User: What surface does this minibinder cover on its target, a helix-turn-helix domain-containing protein from Erythrobacteraceae?

Target: MELTGNANAETRLAALIYDFAHAASQSPCHPVAQFDLPLSRGEIANMLGLTIETVSRKLGDLEATGAIRRIGKRGIELIDPAHLQALSGRSRE

Starting binder: MRLTFEFKNFTVYALVKDDGNIVGKFVDKKTKREYYMYYYAGENKKIPGGLSKYEDVSEELKKEMTELFKKIVEEIEAAQ

Predicted starting complex, target first:
């Protein structure tokens, strides 16, 4: 419980966002700065084992930390890609 | 890991993550339009998905992309 709480949910969401931004990039080393996330809140919730409300809250948390900014319905801007990567637990190696 | 798959109508760039999740970027060879599909390998589900947001794409084309992505996932998992 205490080992996987909010950090686990936030980590999973950050990783999802980072993975899509990286997949959109032509560069092997750098994610795109901005992309449309092609998933509904329901799809994200289902993938990550979360409720839709939790997904919405964690997106807000990521925005509040300065890692991302939401643009419209599906747009995501990576404000601080290194910070997002760190939150995601993804290796830079 | 990044892999590239060539098919008749698409080039697919697959990003394979350490946890087994795969994001596939499909580039239509004729229109150059890009589509994203995902495969979630975690505890909850192991299904390819991600096409529901493309409301302007025919069901026939979505079926083609889904079949191609299933083949890609199978090949990647077999190589693991």
């Amino acid at each position: 419980m205490e080992l996987t709480g909010n950090a686990n949910a936030e980590t999973r969401l950050a990783a999802l966002i980072y993975d899509f931004a990286h997949a959109a990039s032509q560069s092997p080393c750098h994610p795109v700065a901005q992309f449309d996330l092609p998933l509904s809140r329901g799809e994200i919730a289902n993938m990550l084992g979360l409720t839709i409300e939790t997904v919405s809250r964690k997106l807000g948390d990521l925005e509040a930390t300065g890692a991302i900014r939401r643009i419209g319905k599906r747009g995501i801007e990576l404000i601080d890609p290194a910070h997002l990567q760190a939150l995601s637990g993804r290796s830079r190696e | 890991m990044r892999l590239t798959f060539e098919f008749k109508n698409f080039t697919v760039y697959a990003l394979v993550k350490d946890d087994g999740n795969i994001v596939g970027k499909f580039v239509d060879k004729k229109t150059k339009r890009e589509y994203y599909m995902y495969y979630y390998a975690g505890e909850n589900k192991k299904i390819p998905g991600g096409l529901s947001k493309y409301e302007d794409v025919s069901e026939e084309l979505k079926k083609e992309m889904t079949e191609l992505f299933k083949k890609i996932v199978e090949e990647i998992e077999a190589a693991q």

Reply: Its strands lie across the target helix bearing D19, F20, H22 and A23, while a long loop reaches target E43, M47 and L48. Every structure and outcome here is a computed prediction, with no laboratory measurement behind it.

User: Does S to T at position 52 give the target a stronger partner?

Reply: No, an equivalent one is predicted. Binder loop residue S52 hydrogen-bonds to target E43, whereas threonine only grazes target P38 and R74, and binder K53 stops packing against that pair. These contacts seem dispensable. The starting design remains the incumbent, the best so far.

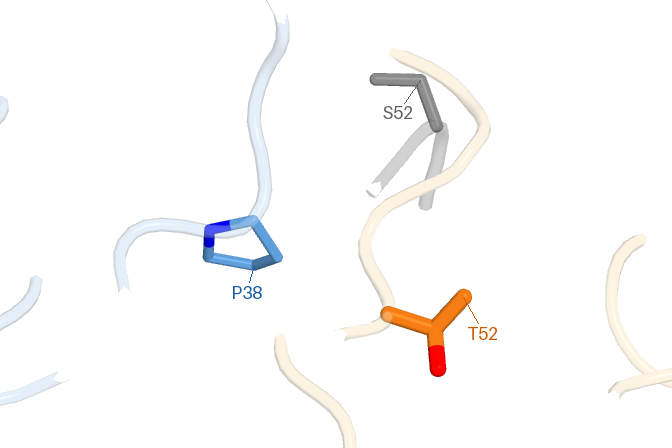
S to T at position 52 near target P38, with the old side chain gray, the new one orange and target residues blue. These views use one predicted model apiece and draw its polar contacts as dashes; the text goes by what most predictions agree on, which may be fewer bonds.

User: Will S to E at position 52 let the binder engage more strongly?

Reply: No, less strongly in the prediction, and the mutant has no reliable pose. Since threonine is tolerated, the likelier problem is a longer, negative side chain beside the target's negative E43.

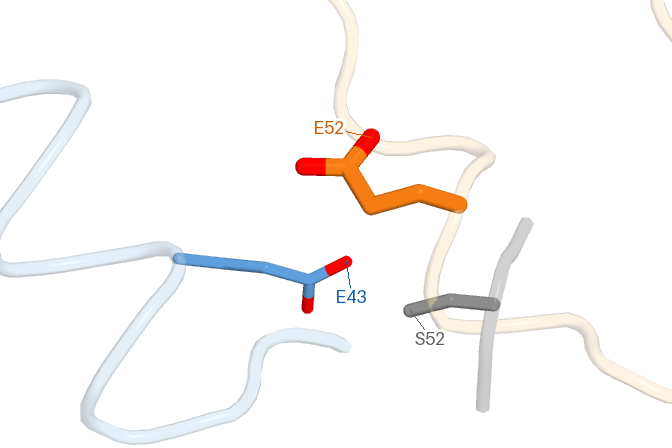
S to E at position 52, with target E43.

User: Would ordering L to F at position 15 with Y to R at position 36 get me a better binder?

Reply: No, a worse one is expected, with no dependable placement. In the incumbent's sheet, L15 rests on target H22 and A23, and Y36 on target F20 and A24. Added bulk or charge could disturb this largely nonpolar patch, but neither replacement can be singled out.

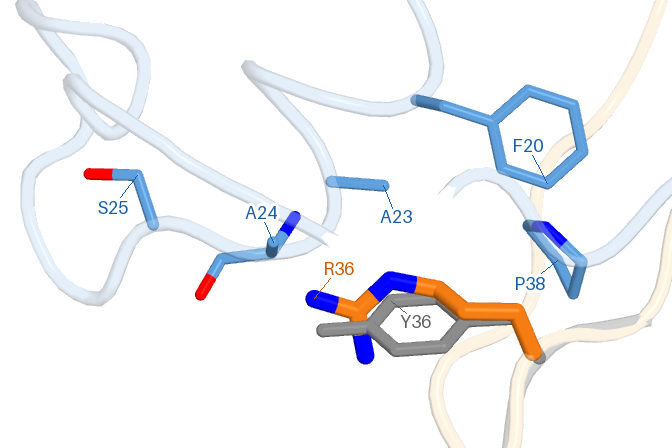
Y to R at position 36, overlaid on the incumbent's pose near target F20, A24 and P38.

User: Is K to R at position 17 with I to K at position 47 worth synthesizing for tighter binding?

Reply: Yes, likely worth it: predicted binding improves. On the second strand, arginine keeps lysine's salt bridge to target D19 and adds one to target E93, though it still sits near the target's positive R90. Loop residue K47 brushes target M47, where isoleucine had no steady contact. Arginine's broad charged group may help, but the credit belongs to the pair, and this mutant becomes the incumbent.

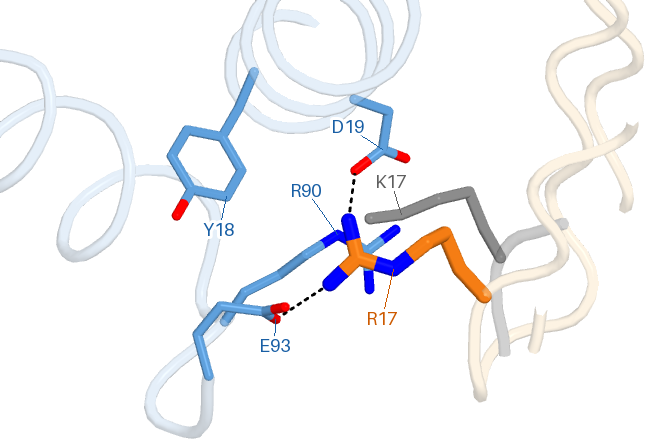
K to R at position 17, with target D19, R90 and E93.

User: Does binding survive Y to F at position 40 with K to E at position 53?

Reply: Yes, intact but no better, by prediction. In the binder's loop, F40 keeps tyrosine's contact with target L48 and adds target R12 and M47. E53 turns a like-charge encounter with target R74 into a salt bridge, yet approaches the target's negative E43. Gains and costs may cancel, and the incumbent stays.

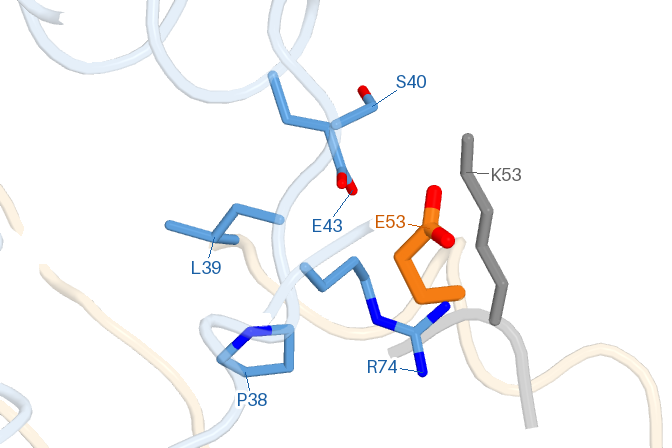
K to E at position 53, with target P38, L39, E43 and R74.

User: Does E to K at the binder's position 43 make a stronger partner?

Reply: No, a computationally equivalent one, so it is not kept. Neither side chain touches the target steadily in this pose, which may be why reversing the charge matters little.

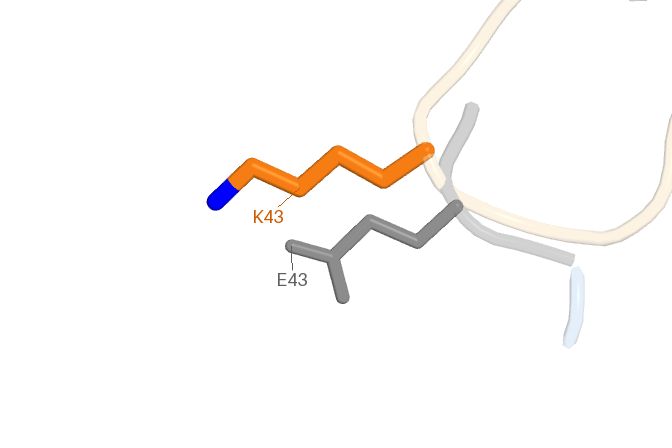
E to K at binder position 43, with no target residue close enough to draw.

User: Will K to L at position 45 strengthen engagement?

Reply: Yes, the predicted gain is large, and this is the new incumbent. Neither residue has a steady target contact, but the pose shifts. Binder R2 gains hydrogen bonds to the backbone of target S25 and S27, and binder R17 leaves target R90 to pack against target H22. Binder Y36 loses target A24. The effect seems indirect, perhaps through the loop's shape.

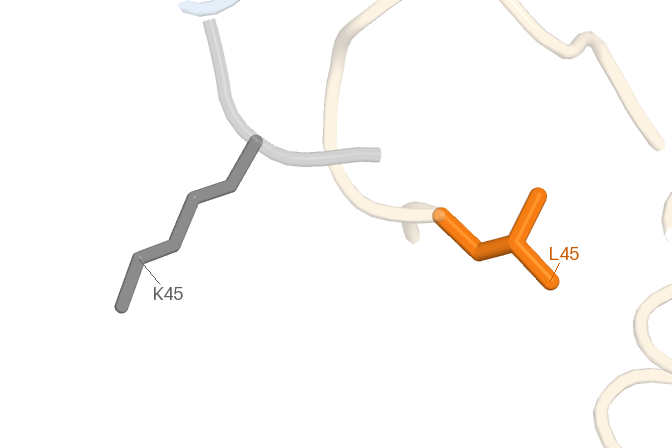
K to L at position 45, with no target residue in drawing range.

User: Would ordering A to D at position 41 get me a better binder?

Reply: No, a far worse one is predicted. Neither residue contacts the target steadily, yet binder K46 loses target N46 and M47, and binder K47 loses target N46. Aspartate may rearrange the loop that presents those lysines.

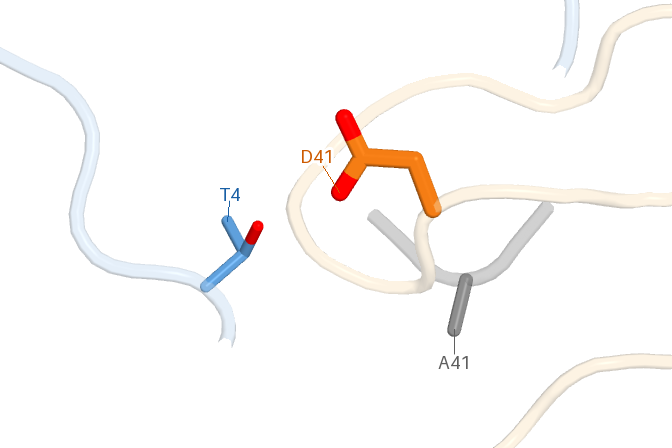
A to D at position 41, with target T4.

User: Is L to R at position 15 worth making?

Reply: No, it probably binds far worse, and no trustworthy pose emerges. Leucine fits against target H22 and A23, where a long, charged side chain is presumably hard to bury.

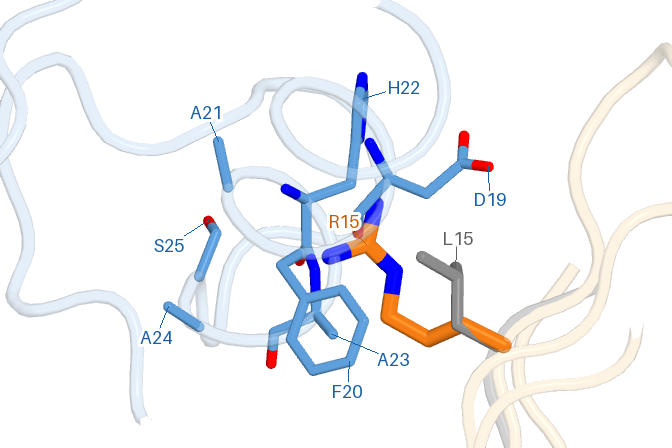
L to R at position 15, overlaid on the incumbent's pose near target H22 and A23.

User: Does binding survive Y to L at position 38?

Reply: No, it weakens sharply in the model. From the binder's fourth strand, tyrosine packs against target L16, D19, F20 and M47, and hydrogen-bonds to D19 and the backbone of L16. Leucine keeps only the packing on L16 and M47, and binder N21 also loses its hydrogen bond to target D19. The ring's reach and its hydroxyl both plausibly matter.

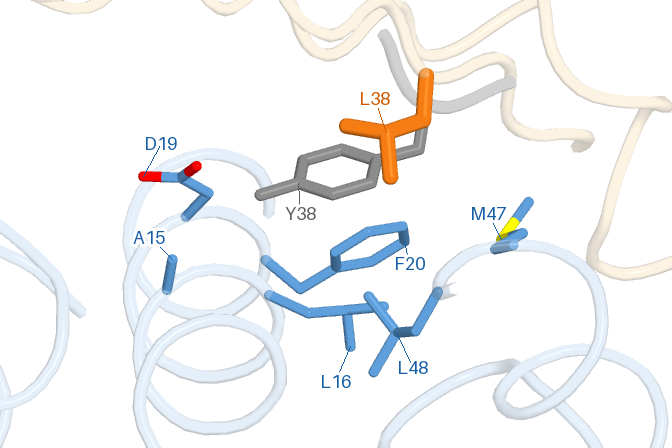
Y to L at position 38, with target L16, D19, F20 and M47.

User: Do L to Y at position 15 and A to N at position 41 make a stronger partner?

Reply: No, a much weaker one is predicted. Y15 still meets target H22 and A23, and N41, like alanine, has no steady contact. But the pose moves, costing binder R2 its hydrogen bonds to the backbone of target H22 and S27, and binder E43 the salt bridge it now makes with target R12. Either replacement could be responsible.

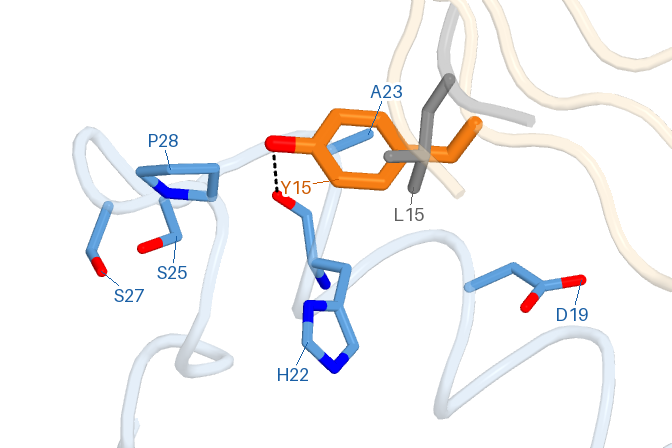
L to Y at position 15, with target H22 and A23.

User: Will G to N at position 42 let it engage more strongly?

Reply: No, far less strongly, as computed. Neither residue holds the target, but the binder shifts: its R2 lets go of target S25 and S27, and its R17 moves from target H22 back toward R90. Glycine may permit a loop conformation that asparagine disfavors.

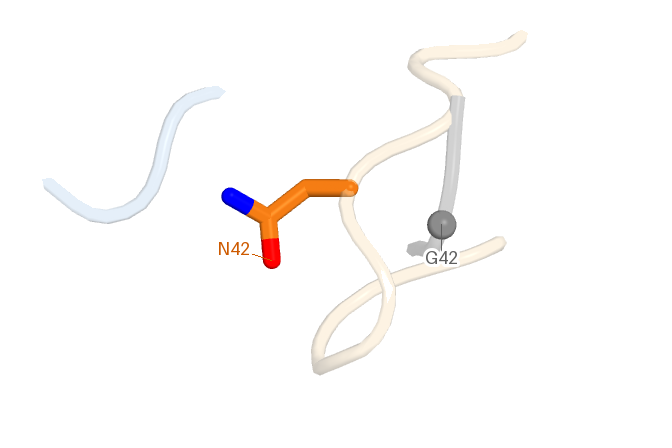
G to N at position 42, with no target residue near enough to show.

User: Would ordering R to D at position 2 with A to L at position 41 get me a better binder?

Reply: No, a far worse one is expected. On the first strand, arginine donates hydrogen bonds to the backbone of target H22, S25 and S27. The short aspartate cannot, and only packs against target P28. L41 makes no steady contact, while binder K46 and K47 lose target N46. Both replacements may contribute.

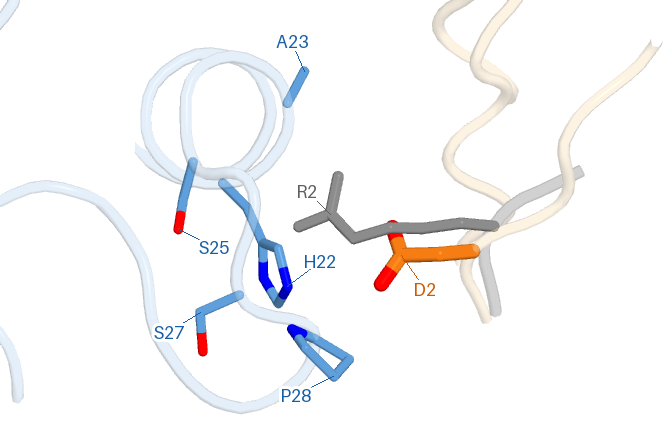
R to D at position 2, with target H22, S25, S27 and P28.

User: Is Y to D at position 40 worth synthesizing?

Reply: No, it probably binds far worse. Tyrosine now lies against target R12, while aspartate hardly reaches target R12 or L48. Together with the earlier tolerated phenylalanine, this suggests that a ring matters more here than a complementary charge.

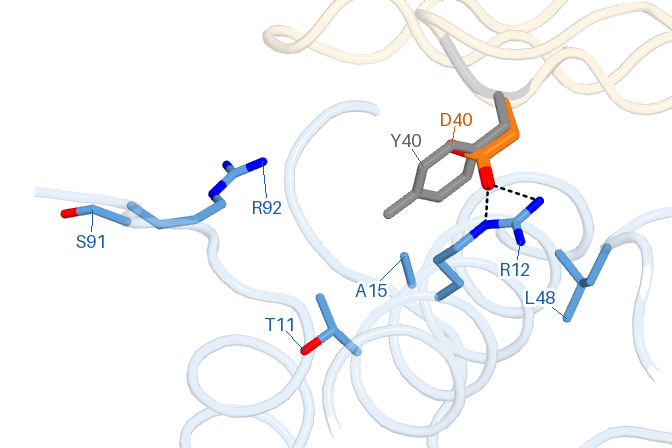
Y to D at position 40, with target R12 and L48.

User: Does binding survive N to L at position 21 with K to V at position 46?

Reply: No, predicted binding falls steeply, leaving no credible pose. Leucine cannot reproduce the hydrogen bond from binder strand residue N21 to target D19, and valine lacks lysine's reach toward target N46 and M47. Their shares of the loss are unknown.

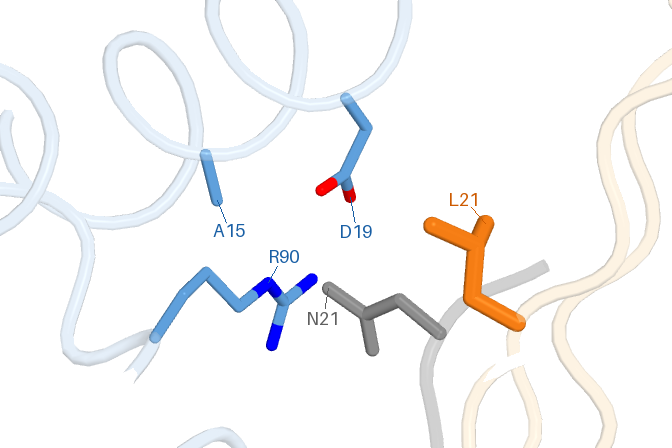
N to L at position 21, with target A15, D19 and R90.

User: Do E to N at position 43 and G to A at position 50 give a stronger partner?

Reply: No, a far weaker one in the prediction. Binder N43 loses the salt bridge to target R12 and only skims target N46 and M47. Binder A50 loses glycine's backbone hydrogen bond to target E43, and the pose shifts. Position 43 tolerated lysine in the earlier pose, which lacked that bridge, so neither replacement is cleared.

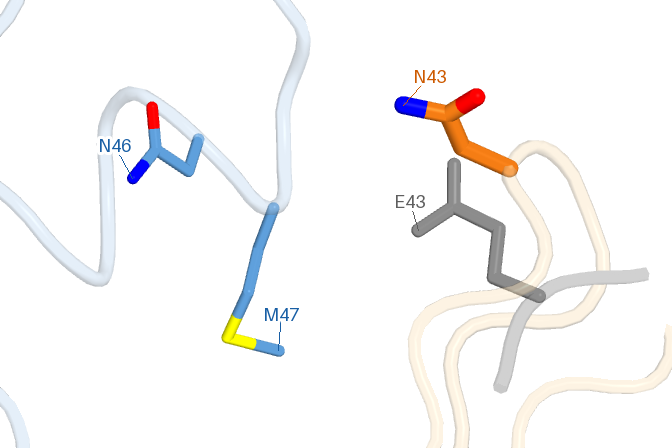
E to N at binder position 43, with target N46 and M47.

User: Will A to N at position 41 with K to I at position 47 strengthen engagement?

Reply: No, modelled engagement is much weaker. Restoring isoleucine removes lysine's packing on target N46, and N41 has no steady contact. The pose shifts, and binder N21 loses its hydrogen bond to target D19. Other mutants at position 41 also fare badly, so this does not isolate lysine's value.

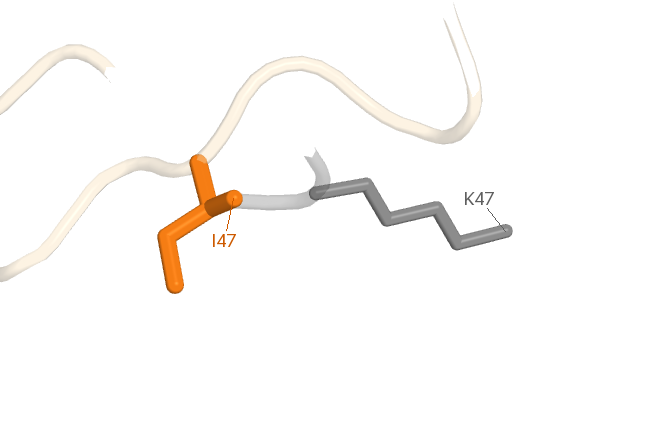
K to I at position 47, with no target residue within drawing distance.

User: Which design is best overall, and what does this target want?

Reply: The best carries K to R at position 17, K to L at position 45 and I to K at position 47. Its modelled interface is confident, and its predicted binding is far better than the starting design's.

Final binder: MRLTFEFKNFTVYALVRDDGNIVGKFVDKKTKREYYMYYYAGENLKKPGGLSKYEDVSEELKKEMTELFKKIVEEIEAAQ

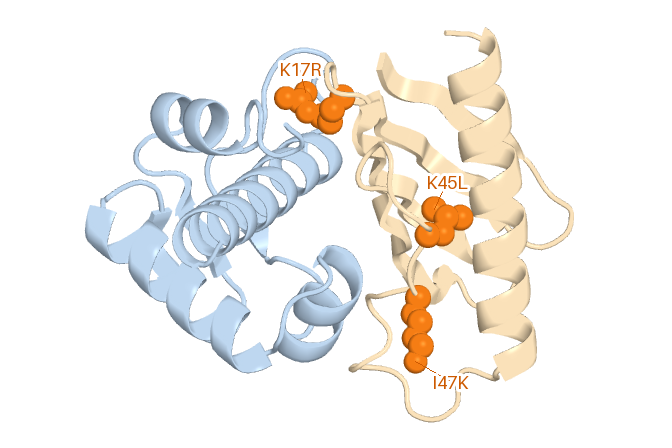
The final complex, with the target pale blue, the binder pale orange and side chains changed from the start as orange spheres.

The predictions favor nonpolar packing on target F20, H22 and A23, supplied by binder L15, V23 and Y36, with tyrosine at 38 both packing and hydrogen-bonding. They favor positive or hydrogen-donating partners for target D19, here binder R17 and N21, and a long donor, binder R2, for the backbone around target S25.

In the binder's loop, they favor a ring at 40 and an acid at 43 beside target R12, lysines at 46 and 47 along target N46, and glycine at 50 by target E43, though several of these preferences rest on paired replacements. Binder A41, G42 and L45 appear to matter without steadily touching the target. The predictions argue against arginine at 15, leucine at 38, acids at 40, 41 or 52, and asparagine in place of G42.